Scientist: The target is the PTS system mannose-specific EIIAB component from Clostridium: MVGIIAISHGSYAKALINSVEMIHGKQKKIRTICLEGNNSIESLKEKIDRTIEELNVEEILILVDILGGTPYNAACLFMDRKNINVITGMNMPMIVEIIPYMVQDLDKISSLAEHFGQSGVVNIRERYNKAHENK

The starting antibody Fv is: VH: QVQLVQSGAEVKKPGASVKVSCKASGYLSNDDTINWMRQAPGQGLEWMGWILISKEVATYADKFQGRVTFTLDTSISTAYMELSRLRSDDTAVYYCARAVFAPGTSGPLDIWGQGTLVTVSS VL: DVVMTQSPLSLPVTLGQPASISCRSSQSLVNAYGINALHWYLQKPGQSPQLLIYEASNRASGVPDRFSGSGSGTDFTLKISRVEAEDVGVYYCMQTVEPQRTFGQGTKLEIK

In silico complex, binder last:
């Protein structure tokens, strides 16, 4: 079982998970941490430590909003632990699609998260033009 | 546009392994999976799993977990399915097929290989 | 695993008459996008399966108008308005809502 911790500047992580739960229902093994004001990397690390304990799972996938910044830097403090991984650029298609795979191992769900986060972003103008040109 | 061409028929003894190839003619995108199915004589279709092209990550059907391995050689656009510790009831036609695996898609198998007969007999 | 149950398993039909095949699932096949992730395949004698209907009701490219799919949730139907000789084969439904994909048992369509 892989638990998920979504960490963001401001309320993005909470809002994102609320939107995901409109589709999937309540998720017992997903937690959010929203960085408010001037939280330090050390205080955020303490929040992450407590959240890991509360989840009580064998493996953790940490999702952060962007590459770089305080959420990313705090999450990376955990990368010396083989049972924890970090994926950046979290978005709704990433999380919606990986939930059924939370019963698999961390390496697989991390690869799928990366895949879905990228493949879920589509330039619709290009898709429309290609379909119209071929017909 | 894309065609999937599989390797030829195989005859194996119980306890051996078999490796079936599935070569794509044309371009497979990072969103594509290669799925594997089998069909025993006179029986229905059985899904064995898939491999995601972009990440070389596989999902196996529970029944085959531990006996089957999917691999890729992207330099020659070829997917492989290896089934080990063969038994006589593994005699079947094995198919590869493509599905798109991306958000907003439902994953129908839109392109199928011609099938590979694997016979396991003593 | 999601159990897919087809009915009937054997379907003899008179040429030119309609045919109907049922597929029922043990759970809803509506995916996260609101799409019915239920697909139909036809395997003609001696051939590989081919995609016939995807997402319950959309005909794949090159599939004649006499084929139609309907249903949602757990109950799905494939209809052939006028059976032709080339429609002989085994029809399978398949769900893709769960990571563990599953097929129905198959329905063998034969001309009487």
């Amino acid at each position: 079982m892989v638990g998920i911790i979504a960490i963001s500047h401001g309320s993005y992580a909470k809002a994102l998970i609320n939107s995901v739960e409109m589709i999937h229902g309540k998720q017992k093994k997903i937690r959010t941490i929203c960085l408010e004001g001037n939280n330090s990397i050390e205080s955020l690390k303490e929040k992450i430590d407590r959240t890991i304990e509360e989840l009580n799972v064998e493996e953790i996938l940490i999702l952060v909003d962007i590459l770089g910044g305080t959420p990313y830097n705090a999450a990376c403090l955990f990368m010396d632990r083989k049972n924890i991984n970090v994926i950046t650029g979290m978005n709704m298609p990433m999380i919606v699609e990986i939930i059924p795979y939370m019963v698999q191992d961390l390496d697989k769900i991390s690869s799928l998260a990366e895949h879905f986060g990228q493949s879920g972003v589509v330039n619709i103008r290009e898709r429309y033009n290609k379909a119209h040109e071929n017909k | 546009q894309v065609q999937l061409v599989q390797s030829g028929a195989e005859v194996k003894k119980p306890g051996a392994s078999v490796k079936v190839s599935c070569k794509a003619s044309g371009y497979l995108s990072n969103d594509d999976t290669i799925n594997w199915m089998r069909q025993a004589p006179g029986q229905g279709l059985e899904w064995m799993g898939w491999i995601l092209i972009s990440k070389e990550v596989a999902t196996y059907a529970d029944k085959f977990q531990g006996r089957v391995t999917f691999t890729l050689d992207t330099s020659i656009s070829t997917a492989y399915m290896e089934l080990s510790r063969l038994r006589s009831d593994d005699t079947a036609v094995y198919y590869c097929a493509r599905a798109v695996f991306a958000p907003g898609t439902s994953g129908p198998l839109d392109i199928w290989g011609q099938g590979t007969l694997v016979t396991v007999s003593s | 695993d999601v159990v897919m149950t087809q009915s009937p398993l054997s379907l003899p039909v008179t040429l030119g008459q309609p045919a109907s095949i049922s597929c029922r699932s043990s759970q809803s096949l509506v995916n996260a996008y609101g799409i019915n992730a239920l697909h139909w395949y036809l395997q003609k004698p001696g051939q590989s399966p081919q995609l016939l209907i995807y997402e319950a009701s959309n005909r794949a490219s090159g599939v004649p108008d006499r084929f139609s799919g309907s249903g949602s949730g757990t109950d799905f139907t494939l209809k052939i308005s006028r059976v032709e000789a080339e429609d002989v084969g085994v029809y399978y439904c398949m769900q893709t809502v769960e990571p563990q994909r599953t097929f129905g048992q198959g329905t063998k369509l034969e001309i009487k």

Where do they meet?

Colleague: On a largely helical surface. Numbering runs sequentially along each chain, with H: and L: marking the heavy and light chains and target residues left unprefixed. CDR-H2 lies along K108, S111, E114 and H115, CDR-H3 covers the patch around F116, and the light chain reaches E97 and Y101. All structures and binding outcomes here are computed predictions, not experimental measurements.

Scientist: What does the first step, H:F101N+H:G107R+L:A32P, do?

Colleague: It is expected to enhance affinity and becomes the baseline, the design that further mutations build on. In CDR-H3, H:R107 forms a salt bridge with E97, where glycine had no lasting contact. H:N101 gives up the phenylalanine's packing on Y101 and L112 but keeps F116 and the backbone hydrogen bond to H115. In CDR-L1, L:P32 settles against hydrophobic I23 and V96, which alanine only grazed. Any of the three could contribute.

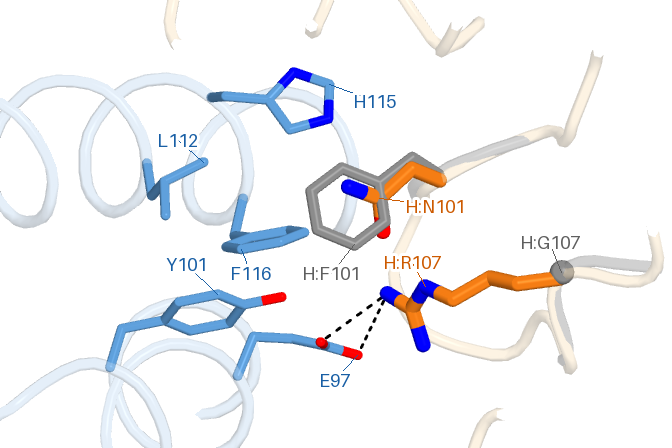
H:F101N and H:G107R near E97, H115 and F116, with old side chains gray, new ones orange and target residues blue. Dashes in these pictures mark polar contacts in a single prediction; the text follows the consensus of the predictions, so the two can differ.

Scientist: And H:L52D+H:N101H+L:P99I?

Colleague: That is expected to reduce affinity sharply. No reliable binding arrangement emerges, so the cause is uncertain. H:L52 rests against H115 in the baseline, and a charged aspartate may replace that packing poorly.

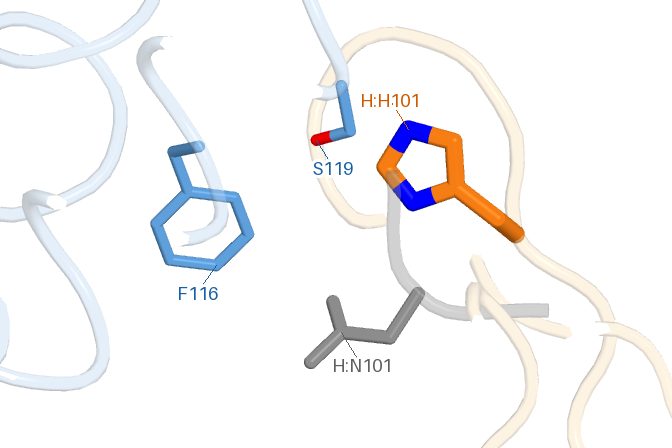
H:N101H beside F116 and S119, superimposed on the earlier design's pose.

Scientist: How about H:D31S+H:K55T+H:G104K?

Colleague: A large reduction in affinity is expected, and the antibody cannot be placed with confidence. Threonine cannot reproduce the salt bridge from H:K55 to E114, and lysine may not fit where H:G104 skims E97, but both explanations are inferences.

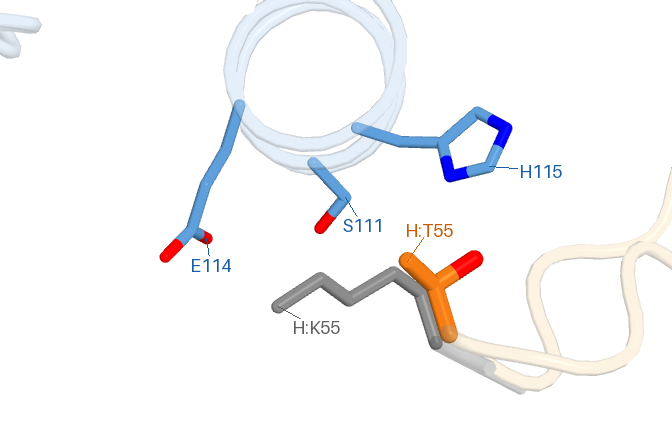
H:K55T with S111, E114 and H115.

Scientist: What comes of H:I53V+H:S54F+L:E98Q?

Colleague: This step is expected to enhance affinity, and all three mutations carry forward. In CDR-H2, serine hardly reached H115, whereas the H:F54 ring lies against both E114 and H115. The other two positions make no stable target contact, so the ring is the likeliest contributor, though it is not isolated. Nearby, H:A58 regains a backbone hydrogen bond to K108 lost in the first step, while H:W50, H:K55 and H:V57 shed some packing.

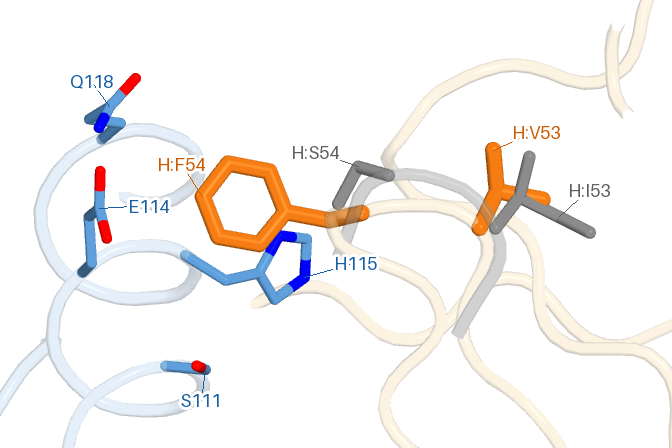
H:S54F and H:I53V near E114, H115 and Q118.

Scientist: Next is H:N30L+H:V57K+H:A102R.

Colleague: It is expected to reduce affinity greatly. H:K57 gains a salt bridge to D107 and touches S111, but abandons valine's packing on K108 and L112. H:R102 brings a positive charge close to R127, and H:N101 loses its bond to H115. Repulsion and lost contacts plausibly outweigh the new bridge.

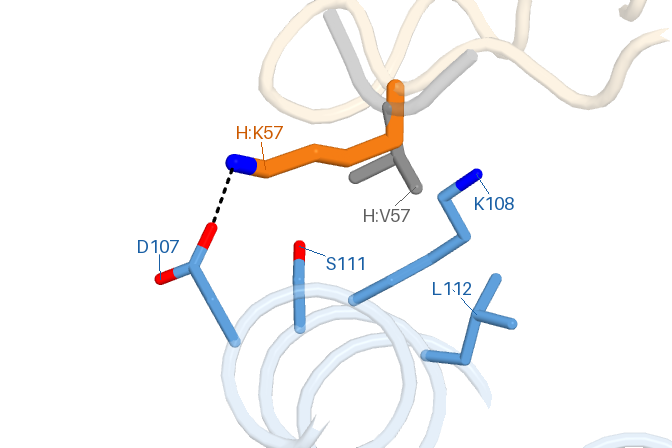
H:V57K among D107, K108, S111 and L112.

Scientist: What about H:W50I+H:K55R+H:V57Q, all in CDR-H2?

Colleague: Affinity is expected to be much reduced, with no dependable pose to explain why. The step removes the tryptophan ring from Y101 and puts a polar group where valine met L112. Arginine preserves the charge that pairs with E114, though perhaps not the geometry.

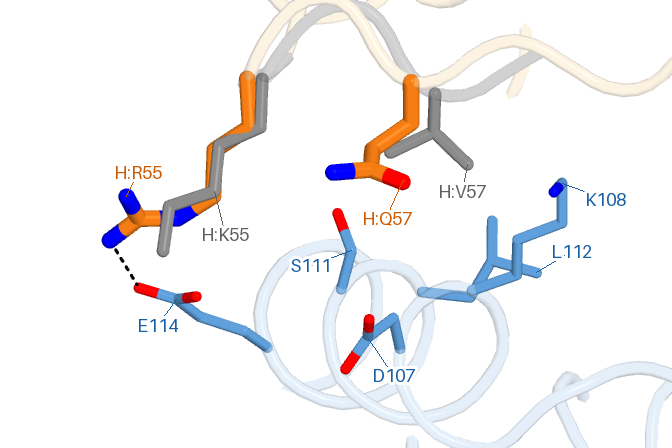
H:V57Q and H:K55R with K108, L112 and E114.

Scientist: And H:F54S+H:R107H+L:P32A?

Colleague: Together they are expected to reduce affinity substantially. H:S54 hydrogen-bonds to H115 but lacks the ring's packing. Histidine, shorter than arginine and mostly neutral, loses the E97 salt bridge, and L:A32 only brushes V96. Some CDR-H2 packing returns elsewhere, apparently too little to compensate.

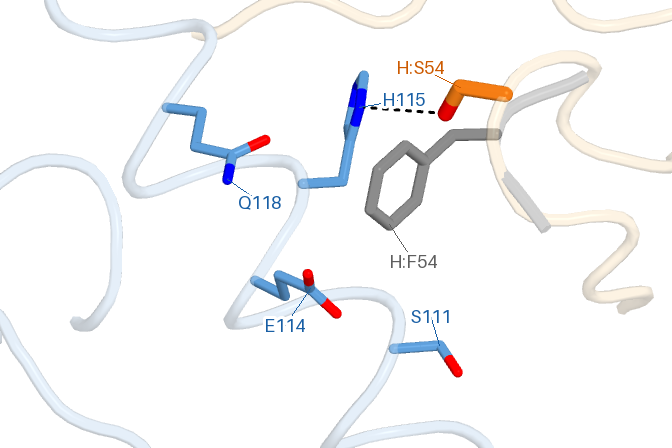
H:F54S beside E114 and H115.

Scientist: How does H:P108Q+L:P99E+L:Q100P fare?

Colleague: Enhanced affinity is expected, making this the new baseline. In CDR-L3, L:P99 sat against the target's P100 and Y101. Glutamate keeps the Y101 packing and adds a hydrogen bond to it, a natural pairing for a carboxylate and a tyrosine. The other two positions have no persistent target contact, although exchanging prolines could help by reshaping the loops.

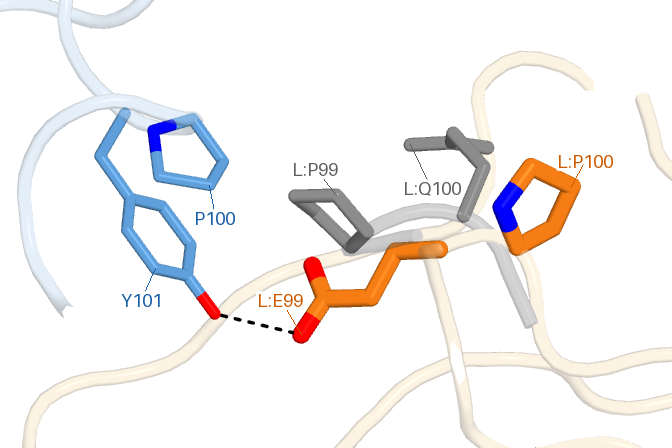
L:P99E and L:Q100P with the target's P100 and Y101.

Scientist: What happens with H:L52S+H:A102L+L:Y33N?

Colleague: That combination is expected to reduce affinity severely. Its pose is unresolved, so the old contacts are the only guide. Smaller side chains may forfeit leucine's contact with H115 and tyrosine's packing and hydrogen bond at E97, while H:L102 could crowd F116 and S119.

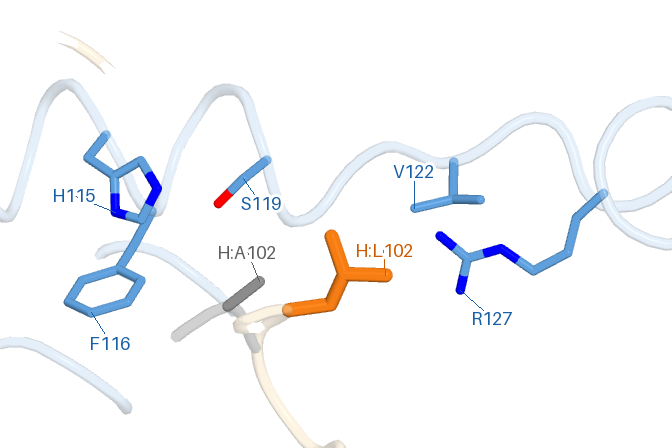
H:A102L near F116, S119 and R127.

Scientist: And H:D31N+H:F54Y+H:G104L?

Colleague: Expected affinity is greatly reduced. H:Y54 keeps the ring packing and even adds hydrogen bonds to E114 and Q118. However, CDR-H1 loosens its contact with H115 at H:N31, and H:L104 still only skims E97. The contacts hardly explain so large a loss; CDR-H3 may need glycine's backbone freedom.

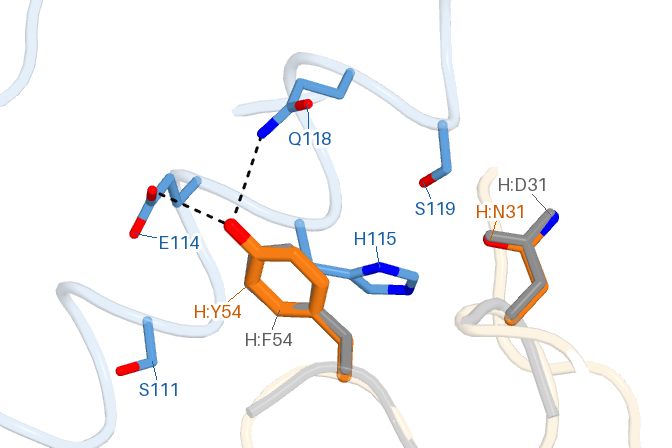
H:F54Y and H:D31N with E114, H115, Q118 and S119.

Scientist: What of H:F54N+H:A102G+H:R107S?

Colleague: It is expected to reduce affinity markedly, and no trustworthy complex emerges. Removing both the ring against H115 and the charge facing E97 is a plausible cause, and glycine may also loosen CDR-H3.

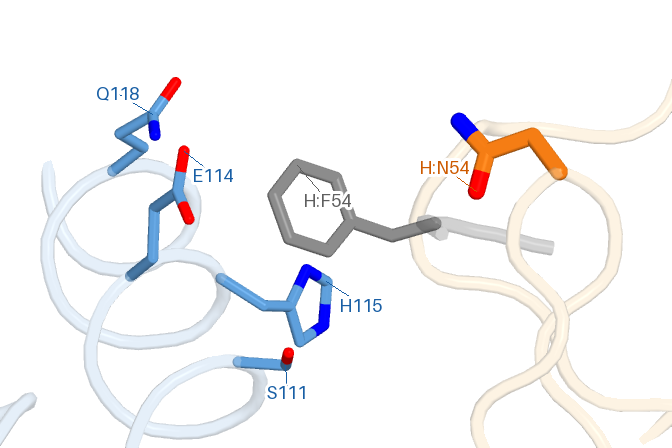
H:F54N near E114 and H115, overlaid on the earlier design's pose.

Scientist: Then H:F54S+H:R107G+L:P32A?

Colleague: A steep reduction in affinity is expected. These are the starting residues, and restoring them leaves the antibody's placement uncertain. That suggests the baseline's contacts with E114, H115, E97 and V96 matter collectively, without showing which matters most.

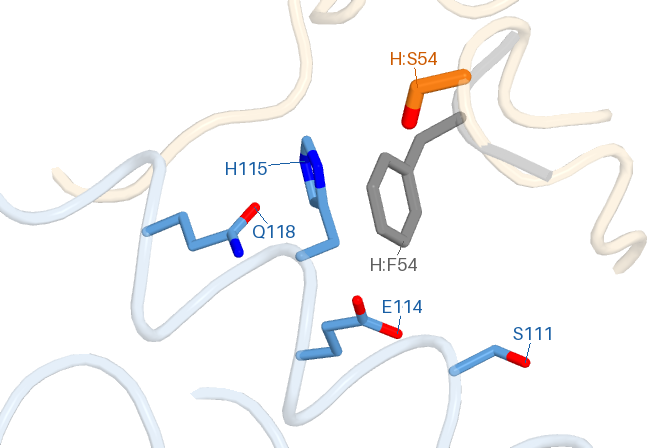
H:F54S with S111, E114, H115 and Q118.

Scientist: How about H:F54S+H:T59E+H:A102Y?

Colleague: This is expected to reduce affinity considerably. H:E59 gains a hydrogen bond to Q104 and a salt bridge to K108, both residues that threonine scarcely reached. But H:S54 again trades ring packing for a hydrogen bond, and H:Y102 adds bulk without firm contact. The polar gains may not repay the cost of shedding water and losing the ring.

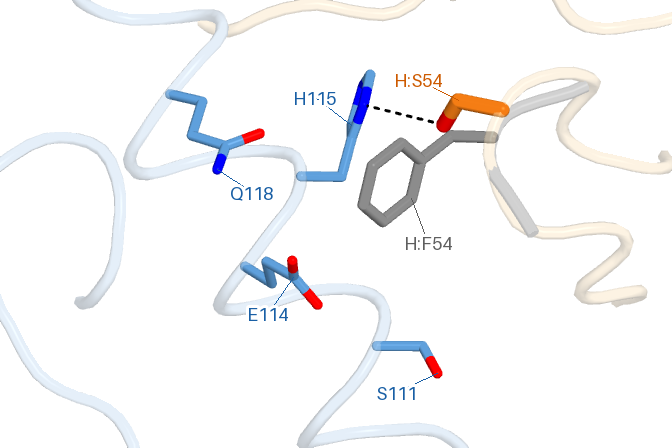
H:F54S alongside E114, H115 and Q118.

Scientist: And H:F54W+H:V57I+L:Y33L?

Colleague: Affinity is expected to be strongly reduced. With no convincing pose, the reasons are tentative: tryptophan and isoleucine may be too large against the helix carrying L112 and H115, and leucine cannot supply tyrosine's hydrogen bond to E97.

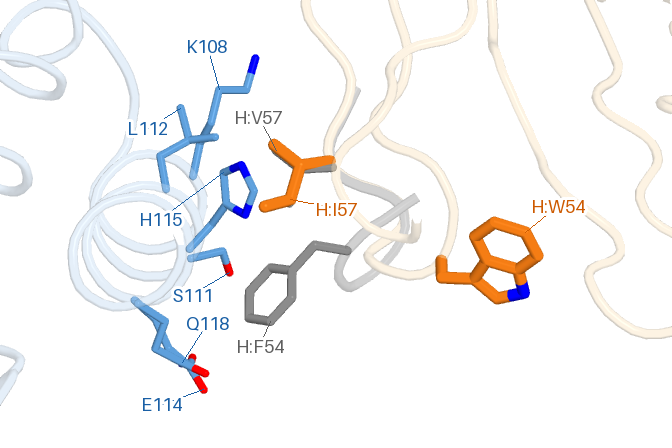
H:F54W and H:V57I near L112, E114 and H115, placed on the earlier design's pose.

Scientist: Which design comes out best overall?

Colleague: The one combining H:F101N+H:G107R+L:A32P, H:I53V+H:S54F+L:E98Q and H:P108Q+L:P99E+L:Q100P. These mutations are expected to enhance affinity greatly over the start, and the interface is predicted with confidence. Its sequence is: VH: QVQLVQSGAEVKKPGASVKVSCKASGYLSNDDTINWMRQAPGQGLEWMGWILVFKEVATYADKFQGRVTFTLDTSISTAYMELSRLRSDDTAVYYCARAVNAPGTSRQLDIWGQGTLVTVSS VL: DVVMTQSPLSLPVTLGQPASISCRSSQSLVNPYGINALHWYLQKPGQSPQLLIYEASNRASGVPDRFSGSGSGTDFTLKISRVEAEDVGVYYCMQTVQEPRTFGQGTKLEIK

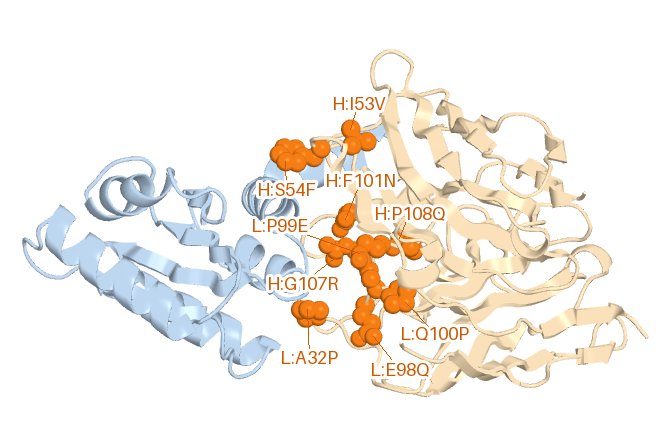
The whole final complex, with the target pale blue, the antibody pale orange and side chains that differ from the start as orange spheres.

Scientist: So what does this target want from a binder?

Colleague: The predictions favor close packing flanked by matched polar groups. H115 takes a phenyl ring at H:F54, an aliphatic side chain at H:L52, contact from H:D31 and a backbone hydrogen bond from H:N101. Acidic E114 and E97 pair with positive H:K55 and H:R107, and E97 also takes the tyrosine L:Y33. Compact nonpolar residues suit the hydrophobic patches: H:V57 on L112, H:P103 on P93 and F116, and L:P32 on V96. Hydrogen bonds from L:E99 to Y101 and from the H:A58 backbone to K108 complete the interface.

The predictions disfavor combinations that remove the ring or those salt bridges, enlarge H:A102 or H:G104, or put positive charge near R127, even when new polar contacts form elsewhere. Because the mutations come in groups, each single-position preference remains an inference.